The target is dihydroneopterin aldolase from Hyphomicrobiales.

Target sequence: MNVTRTVIVRNLSIPISIGVHEHEKHGPQRLLVSVEAEIEPAGRADDRLDTTLDYDLICDFIRAQARQPHVELQETVARRVLDFTLGLPGVVKVMVETRKPDVFDDCDYVGSRLSAKVTK

Starting nanobody, numbered sequentially rather than by an antibody scheme: EVQLVESGGGLVQPGGSLRLSCVGSGRTSNILFSGWYRQAPGQEPEFLARINNFDYIIYADSVKGRFTISRDLAKSTVYLQMDYLKPEDTAVYYCNAVSSEELEFAWGQGTQVTVSS

The predicted pose of the binder on its target:
Amino acid sequence: MNVTRTVIVRNLSIPISIGVHEHEKHGPQRLLVSVEAEIEPAGRADDRLDTTLDYDLICDFIRAQARQPHVELQETVARRVLDFTLGLPGVVKVMVETRKPDVFDDCDYVGSRLSAKVTK
Amino acid sequence: EVQLVESGGGLVQPGGSLRLSCVGSGRTSNILFSGWYRQAPGQEPEFLARINNFDYIIYADSVKGRFTISRDLAKSTVYLQMDYLKPEDTAVYYCNAVSSEELEFAWGQGTQVTVSS
Repeated sequence: MNVTRTVIVRNLSIPISIGVHEHEKHGPQRLLVSVEAEIEPAGRADDRLDTTLDYDLICDFIRAQARQPHVELQETVARRVLDFTLGLPGVVKVMVETRKPDVFDDCDYVGSRLSAKVTK
Repeated sequence: EVQLVESGGGLVQPGGSLRLSCVGSGRTSNILFSGWYRQAPGQEPEFLARINNFDYIIYADSVKGRFTISRDLAKSTVYLQMDYLKPEDTAVYYCNAVSSEELEFAWGQGTQVTVSS
């Protein structure tokens, strides 16, 4: 039986200075960040932290984005998170999605999604 | 594409130190991460250390506290400082890197480190 493992952070909320419009440049807004990081399936899985991806690393990096200078595009944040996560040991595929839930009253969010796979 | 060349290997006595260098050439402006691996004869390759373009560093437990990875972006160079070397550290040491443009590992040719009296 072949089992793949994916580490998931779903909708981590950060207050961040983001957006292209002038009214967005005067204070932070909520950004929800999700990450799915697929781990290479080779070798055996053990109940040990050093044999699996530590999602605390991903969450801490996402939270650090709230302390960055203003960015205009969601893609900029998504790309930073993608690049960081791709650099973690064992990671072979990453999806990052950002959501602005407070833009419109009549939809749940507007967002951006980036995906990448590292090949050998 | 990125090309990598290791240097700095050699023969050293137990307890000694070596500093390995990994010089990149070609399209080095968008490196996502770089790292070091080693392989002894008859063994699987072993991860040692990695540094990403946000200066986040991860070490394997086997070398934590003895090995230090660093980089000099102006020289397109990644280093591995190896202290308190043991005979068990004898191996061929490889650097690697992944660029955002190719998303594929580039590997150096390897440099031999031998720790022996």

All structures and binding effects here are computed, not measured.

## Mutant 1: N53K

The change is N to K at position 53, in the binder's CDR2, where the asparagine only grazes target D83. It renders the binder more potent in the prediction. K53 packs against D83 and forms a salt bridge with it, which probably outweighs the loss of a hydrogen bond from binder R50 to the target's L88 backbone. This becomes the best design so far.

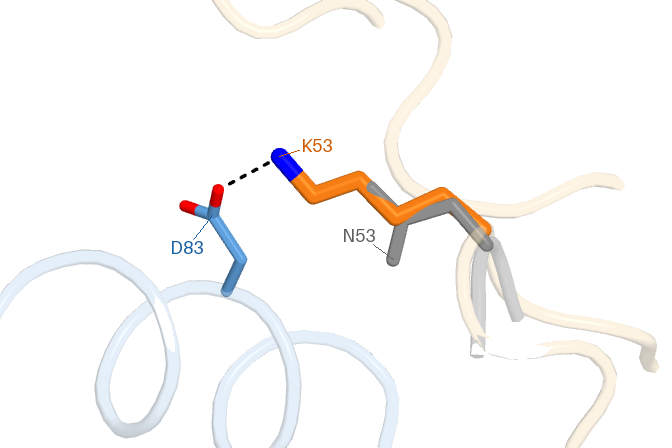
N53K beside target D83, with the old side chain in gray, the new one in orange and target residues in blue. Each close-up shows one of several predicted models, with close polar atoms joined by dashes; the text goes by what most predictions agree on, which may be fewer bonds.

## Mutant 2: F54Y

Next is F to Y at position 54 in CDR2, whose ring lies against F61, R80, D83 and F84 on the target's helices. Per the model, binding moves downward from the best design so far. Y54 loses R80, although binder R50 regains its bond to target L88. The added hydroxyl may fit poorly in this partly nonpolar site, and F54 stays.

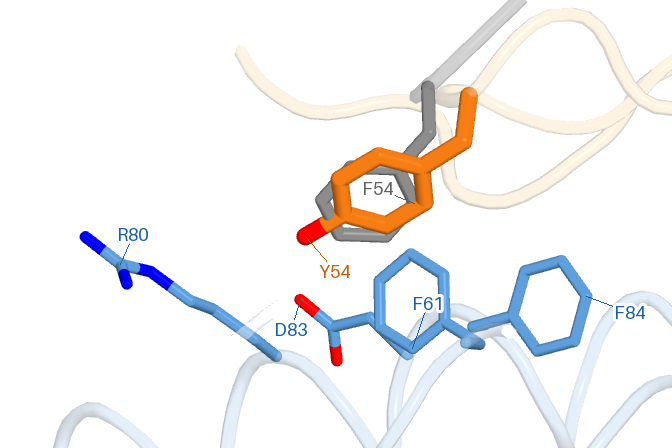
F54Y with target F61, R80, D83 and F84.

## Mutant 3: F33Y

In CDR1, F to Y at position 33 alters a ring that rests on target L86 and G87. This is predicted to weaken binding sharply. No reliable pose emerges, so any reason is tentative, but a hydroxyl may be hard to accommodate so near the target's backbone. F33 is kept.

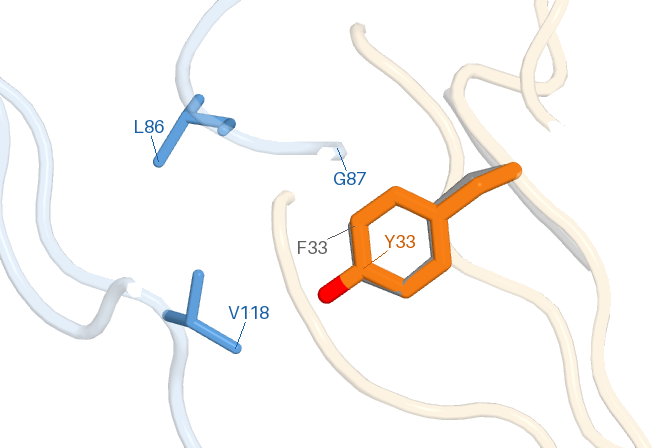
F33Y with target L86, G87 and V118.

## Mutant 4: F54I

F to I at position 54 replaces the ring that touches target F61, R80, D83 and F84. The change severely compromises predicted affinity and is dropped. The model cannot place this mutant with confidence. Isoleucine is nonpolar too, but probably cannot cover the same surface as a flat ring.

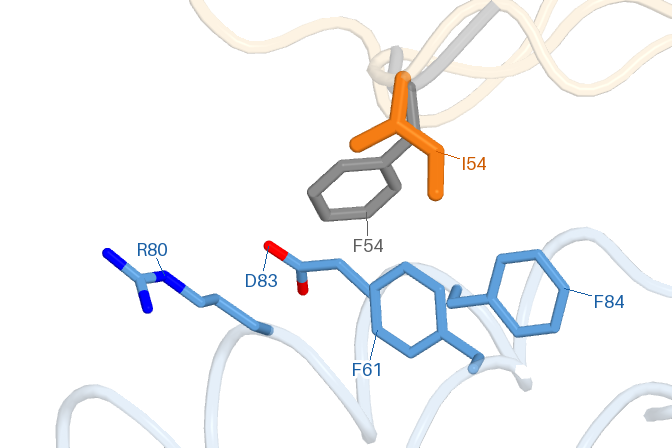
F54I, laid onto the earlier design's pose, with target F61, R80, D83 and F84.

## Mutant 5: E104D

E to D at position 104 shortens a CDR3 side chain that just brushes target T119 and K120. With it, the binder is expected to hold the target much less firmly. D104 makes the same faint contacts and binder F105 gains one with K120, so the contacts do not explain the loss. E104 stays.

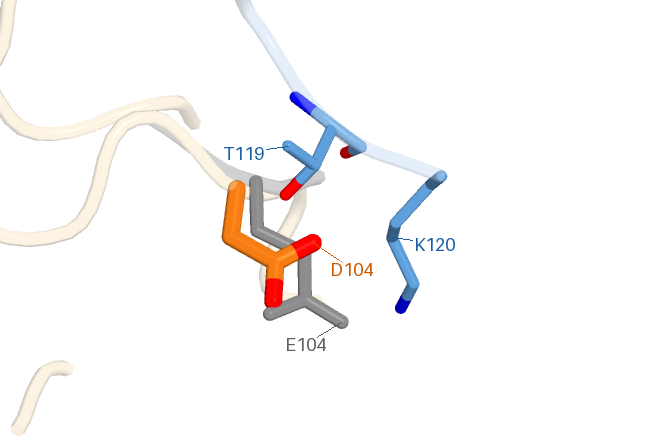
E104D near target T119 and K120.

## Mutant 6: F105L

The change is F to L at position 105, where the CDR3 ring leans on V118 in a target strand. Modelled recognition is poorer than in the best design so far. L105 makes a backbone hydrogen bond with target T119 but no longer packs on V118, and several CDR1 and CDR2 contacts shift. Leucine may be too small to replace the ring, which is retained.

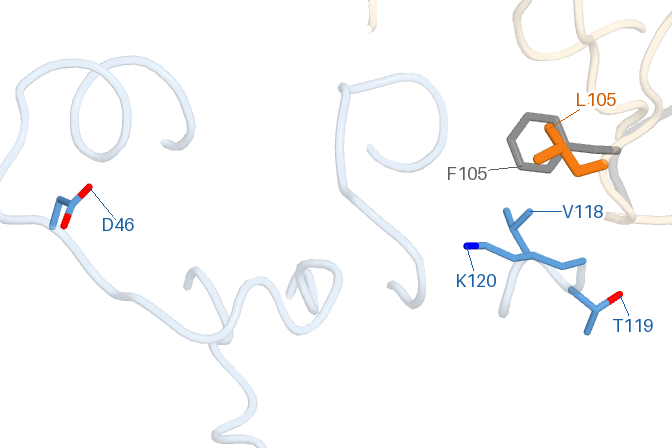
F105L with target V118, T119 and K120.

## Mutant 7: N30S and L32I

Two CDR1 changes come together: N to S at position 30, which has no lasting target contact, and L to I at position 32, which touches target D83. They render the binder more potent in the prediction. S30 remains off the interface, I32 still meets D83, and binder L103 gains target A116. The loop may sit better, but neither change can be credited alone. Both join K53 in the best design so far.

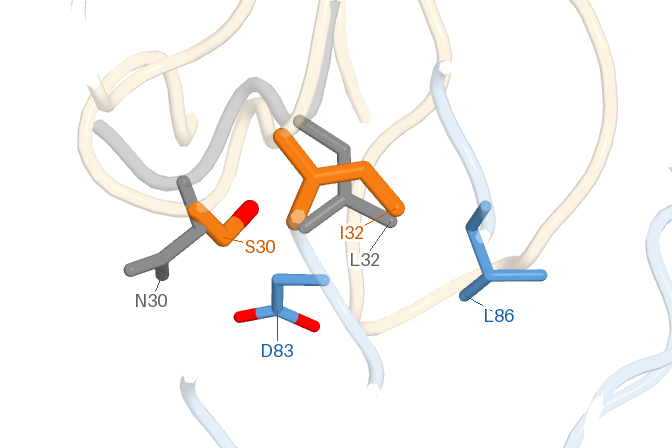
N30S and L32I, with target D83 and L86.

## Mutant 8: R50Q and N52Y

This mutant combines R to Q at position 50 with N to Y at position 52, both in CDR2. R50 packs on target G87 and hydrogen-bonds to its backbone, while N52 hardly reaches target F84. Per the model, binding moves steeply downward.

Q50 keeps both G87 contacts, and Y52 packs on target D83, F84 and G87, bonding to the F84 backbone. However, binder K53 loses its packing and salt bridge with D83, and binder F54 loses target R80. The new ring may displace more useful neighbours, though the two changes cannot be separated. Neither is kept.

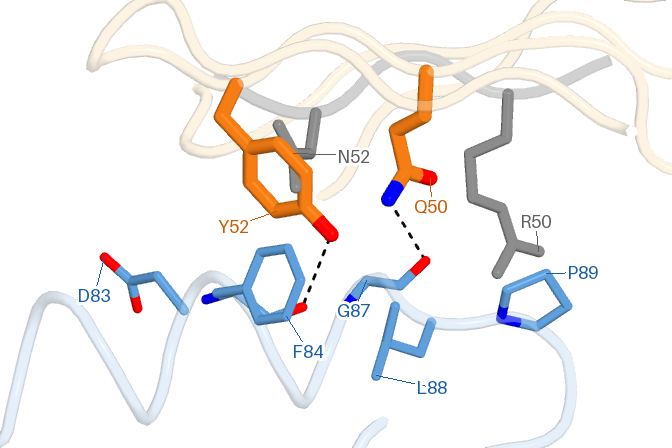
R50Q and N52Y with target D83, F84, G87, L88 and P89.

## Mutant 9: F54Y with S30 and I32

F to Y at position 54 returns, now with the altered CDR1, where F54 still touches target F61, R80, D83 and F84. It is predicted to weaken binding greatly. Y54 loses both R80 and F84, again suggesting that the hydroxyl keeps the ring from seating properly. F54 remains.

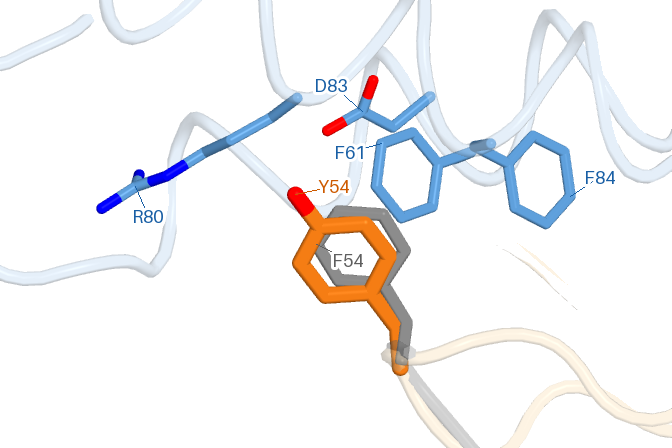
F54Y in the S30 and I32 background, with target F61, R80, D83 and F84.

## Mutant 10: E102D

E to D at position 102 shortens a CDR3 residue with no consistent target contact. The change leaves predicted affinity about where it was. D102 makes no steady contact either, which probably explains the indifference. The best design so far keeps E102.

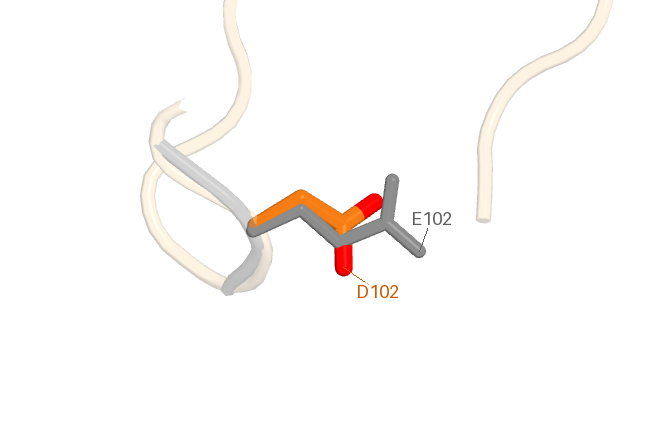
E102D, with no target residue close enough to be drawn.

## Mutant 11: E104F

E to F at position 104 swaps the acid that skims target T119 and K120 for an aromatic ring. The binder is then expected to hold the target far less firmly, and the change is discarded. There is no trustworthy pose to interpret. Since aspartate also fares badly, glutamate's length and charge may both matter.

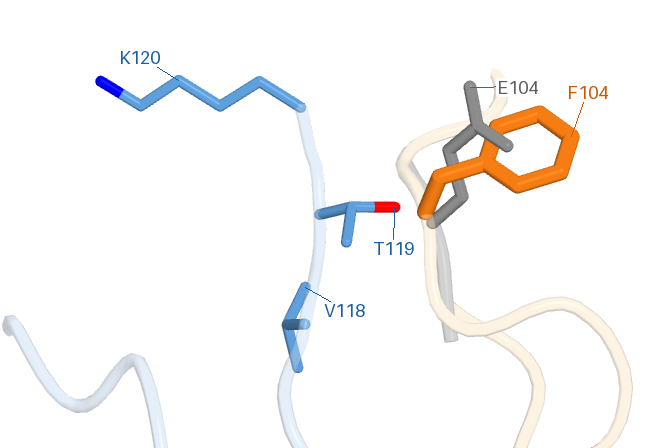
E104F, laid onto the earlier design's pose, with target V118, T119 and K120.

## Mutant 12: L103E

The change is L to E at position 103 in CDR3, where leucine packs on target A116 and shares a backbone hydrogen bond with T119. Computed recognition is much poorer than in the best design so far. E103 keeps that bond but trades A116 for target K117, without a salt bridge. A charged group probably suits this spot less than a nonpolar one, and L103 stays.

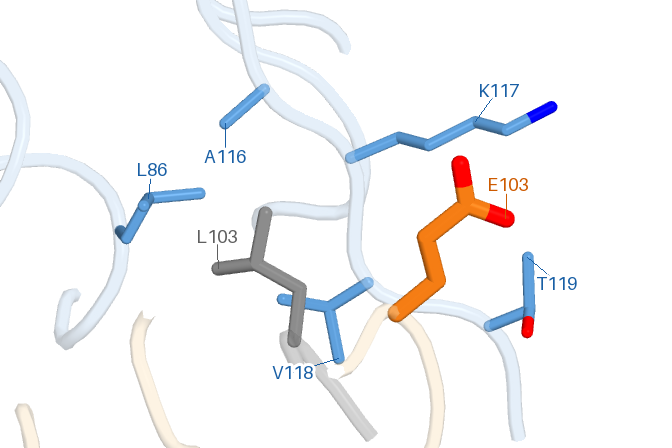
L103E with target L86, A116, K117, V118 and T119.

## Mutant 13: K53Y and L103R

K to Y at position 53 is paired with L to R at position 103. The lysine forms the salt bridge to target D83, and the leucine contacts target A116 and T119. The pair renders the binder far less potent in the prediction and is rejected. No dependable pose results. Losing the charge pair, putting a charge beside A116, or both could be responsible.

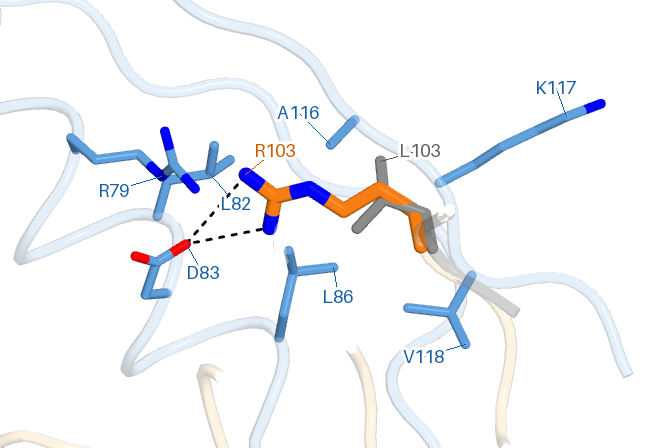
L103R, one of the two changes, with target D83, L86, A116, K117 and V118.

## Mutant 14: L103H

L to H at position 103 again replaces the leucine that meets target A116 and the T119 backbone. Per the model, binding moves downward. H103 preserves both contacts and binder E104 gains a hydrogen bond to T119, so the contacts offer no explanation. Histidine's polarity may be the cost, in line with the charged replacements. L103 is retained.

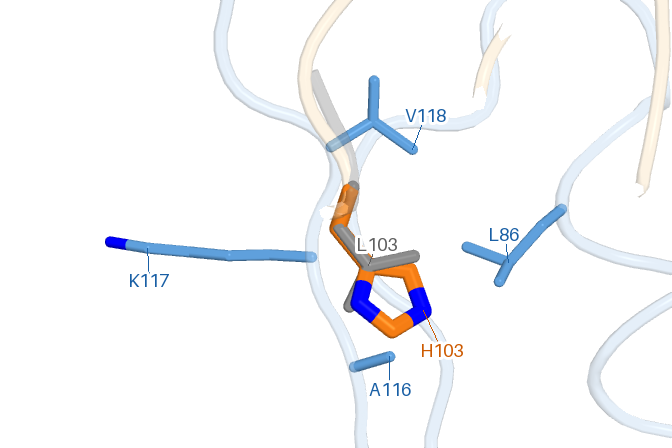
L103H with target L86, A116, K117 and V118.

## Mutant 15: I58F

In CDR2, I to F at position 58 enlarges a side chain lying on L88 and P89 in a target loop. This is predicted to strengthen binding. F58 touches the same pair, binder framework residue F47 gains P89, and binder Y56 shifts from target L57 to F61. The broader ring likely covers this nonpolar patch more fully. It is carried into the best design so far.

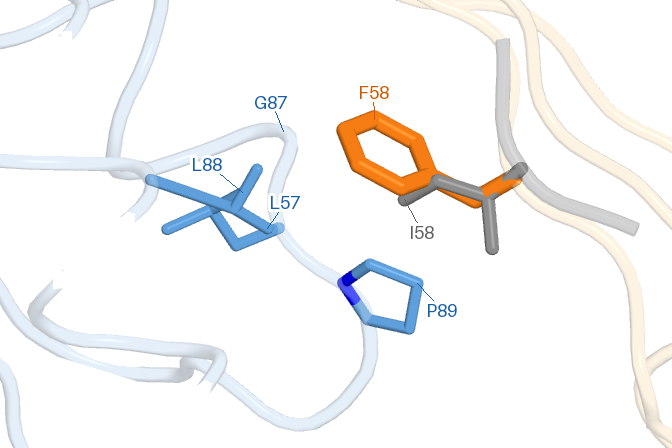
I58F with target L57, G87, L88 and P89.

## Mutant 16: F33Q

F to Q at position 33 puts an amide in place of the ring on target L86 and G87. The change badly compromises predicted affinity. Q33 touches G87 and hydrogen-bonds to the L86 backbone but stops packing on L86. Among other shifts, binder R50 loses its hold on G87. As with tyrosine, added polarity seems a poor fit here, and F33 stays.

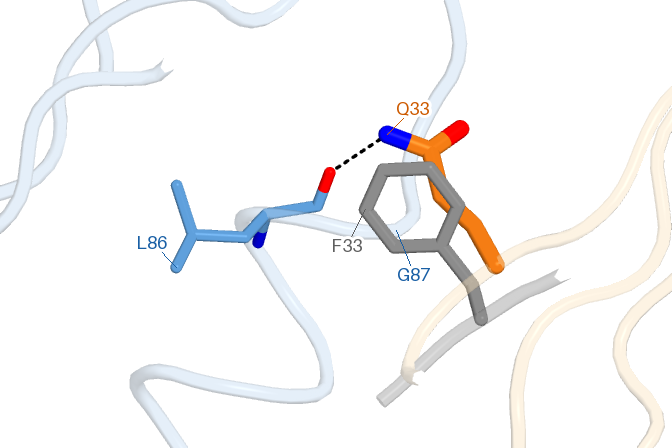
F33Q with target L86 and G87.

## Mutant 17: F58A

F to A at position 58 removes the ring covering target L88 and P89. With it gone, the binder is expected to hold the target much less firmly. A58 reaches only P89, the pose shifts, and binder Y56 loses target F61. The order of phenylalanine, isoleucine, then alanine suggests that this patch rewards nonpolar bulk. F58 is kept.

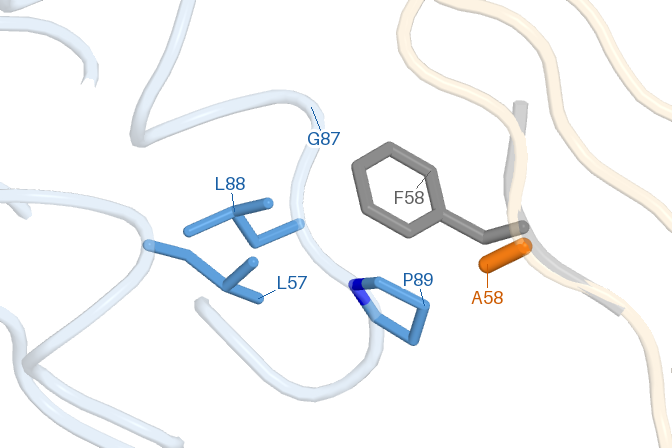
F58A with target L57, G87, L88 and P89.

## Mutant 18: R50Y

The change is R to Y at position 50, where arginine lies against target G87 and bonds to its backbone. Modelled recognition is far poorer than in the best design so far, and the pose is uncertain. A rigid ring may be unable to reach that backbone as a flexible side chain can. R50 stays.

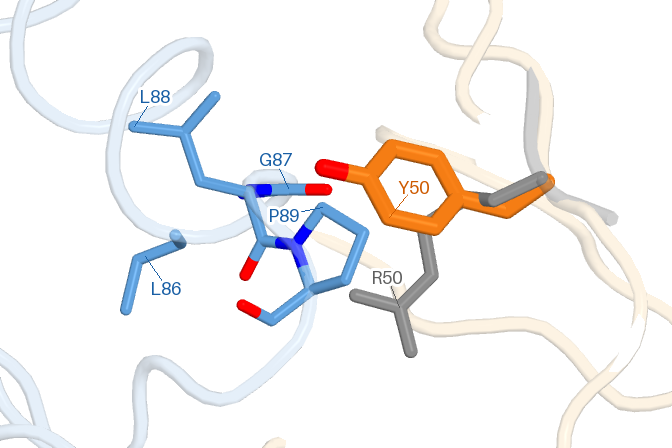
R50Y, laid onto the earlier design's pose, with target L86, G87, L88 and P89.

## Mutant 19: N52D

N to D at position 52 adds a charge to a residue that only grazes target F84. It renders the binder much less potent in the prediction and is not adopted. No convincing pose is found. An acid may be unwelcome beside the nonpolar F84 and the negative D83.

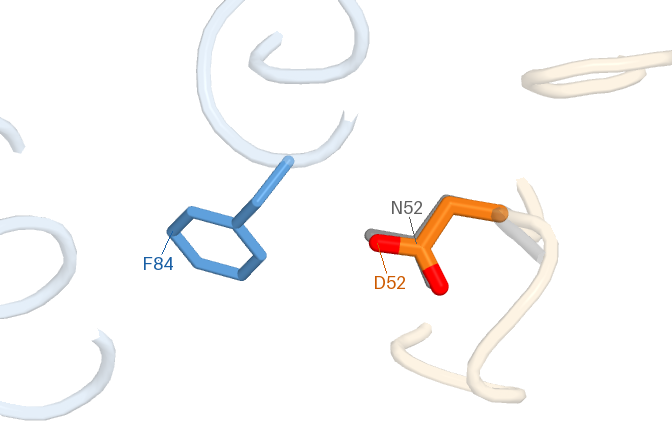
N52D, laid onto the earlier design's pose, with target F84.

## What the predictions favor

The best design overall is mutant 15, carrying N30S, L32I, N53K and I58F. It is predicted to bind far better than the start, with a confidently modelled interface.

Final sequence: EVQLVESGGGLVQPGGSLRLSCVGSGRTSSIIFSGWYRQAPGQEPEFLARINKFDYIFYADSVKGRFTISRDLAKSTVYLQMDYLKPEDTAVYYCNAVSSEELEFAWGQGTQVTVSS

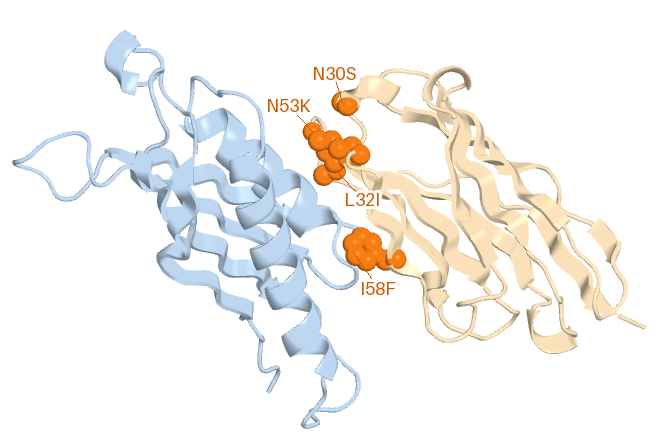
The final complex, with the target in pale blue, the binder in pale orange and side chains that differ from the start as orange spheres.

The predictions favor nonpolar rings at four binder positions: F54 against target F61, R80, D83 and F84, F33 on L86 and G87, F58 on L88 and P89, and F105 on V118. Binder I32, F47, Y56 and V98 add packing around them. The main polar anchors are a positive K53 opposite target D83, a flexible R50 bonding to the G87 backbone, and backbone hydrogen bonds from binder L103 and F105 to target T119.

The changes to avoid are added polarity at binder positions 33, 54 and 103, smaller side chains at 54, 58 and 105, and tyrosine at 50. Binder N52 and E104 are best left alone despite their faint contacts, whereas position 102 tolerates either acid. New contacts are not enough if they come at the expense of the D83 salt bridge or the packing of these rings.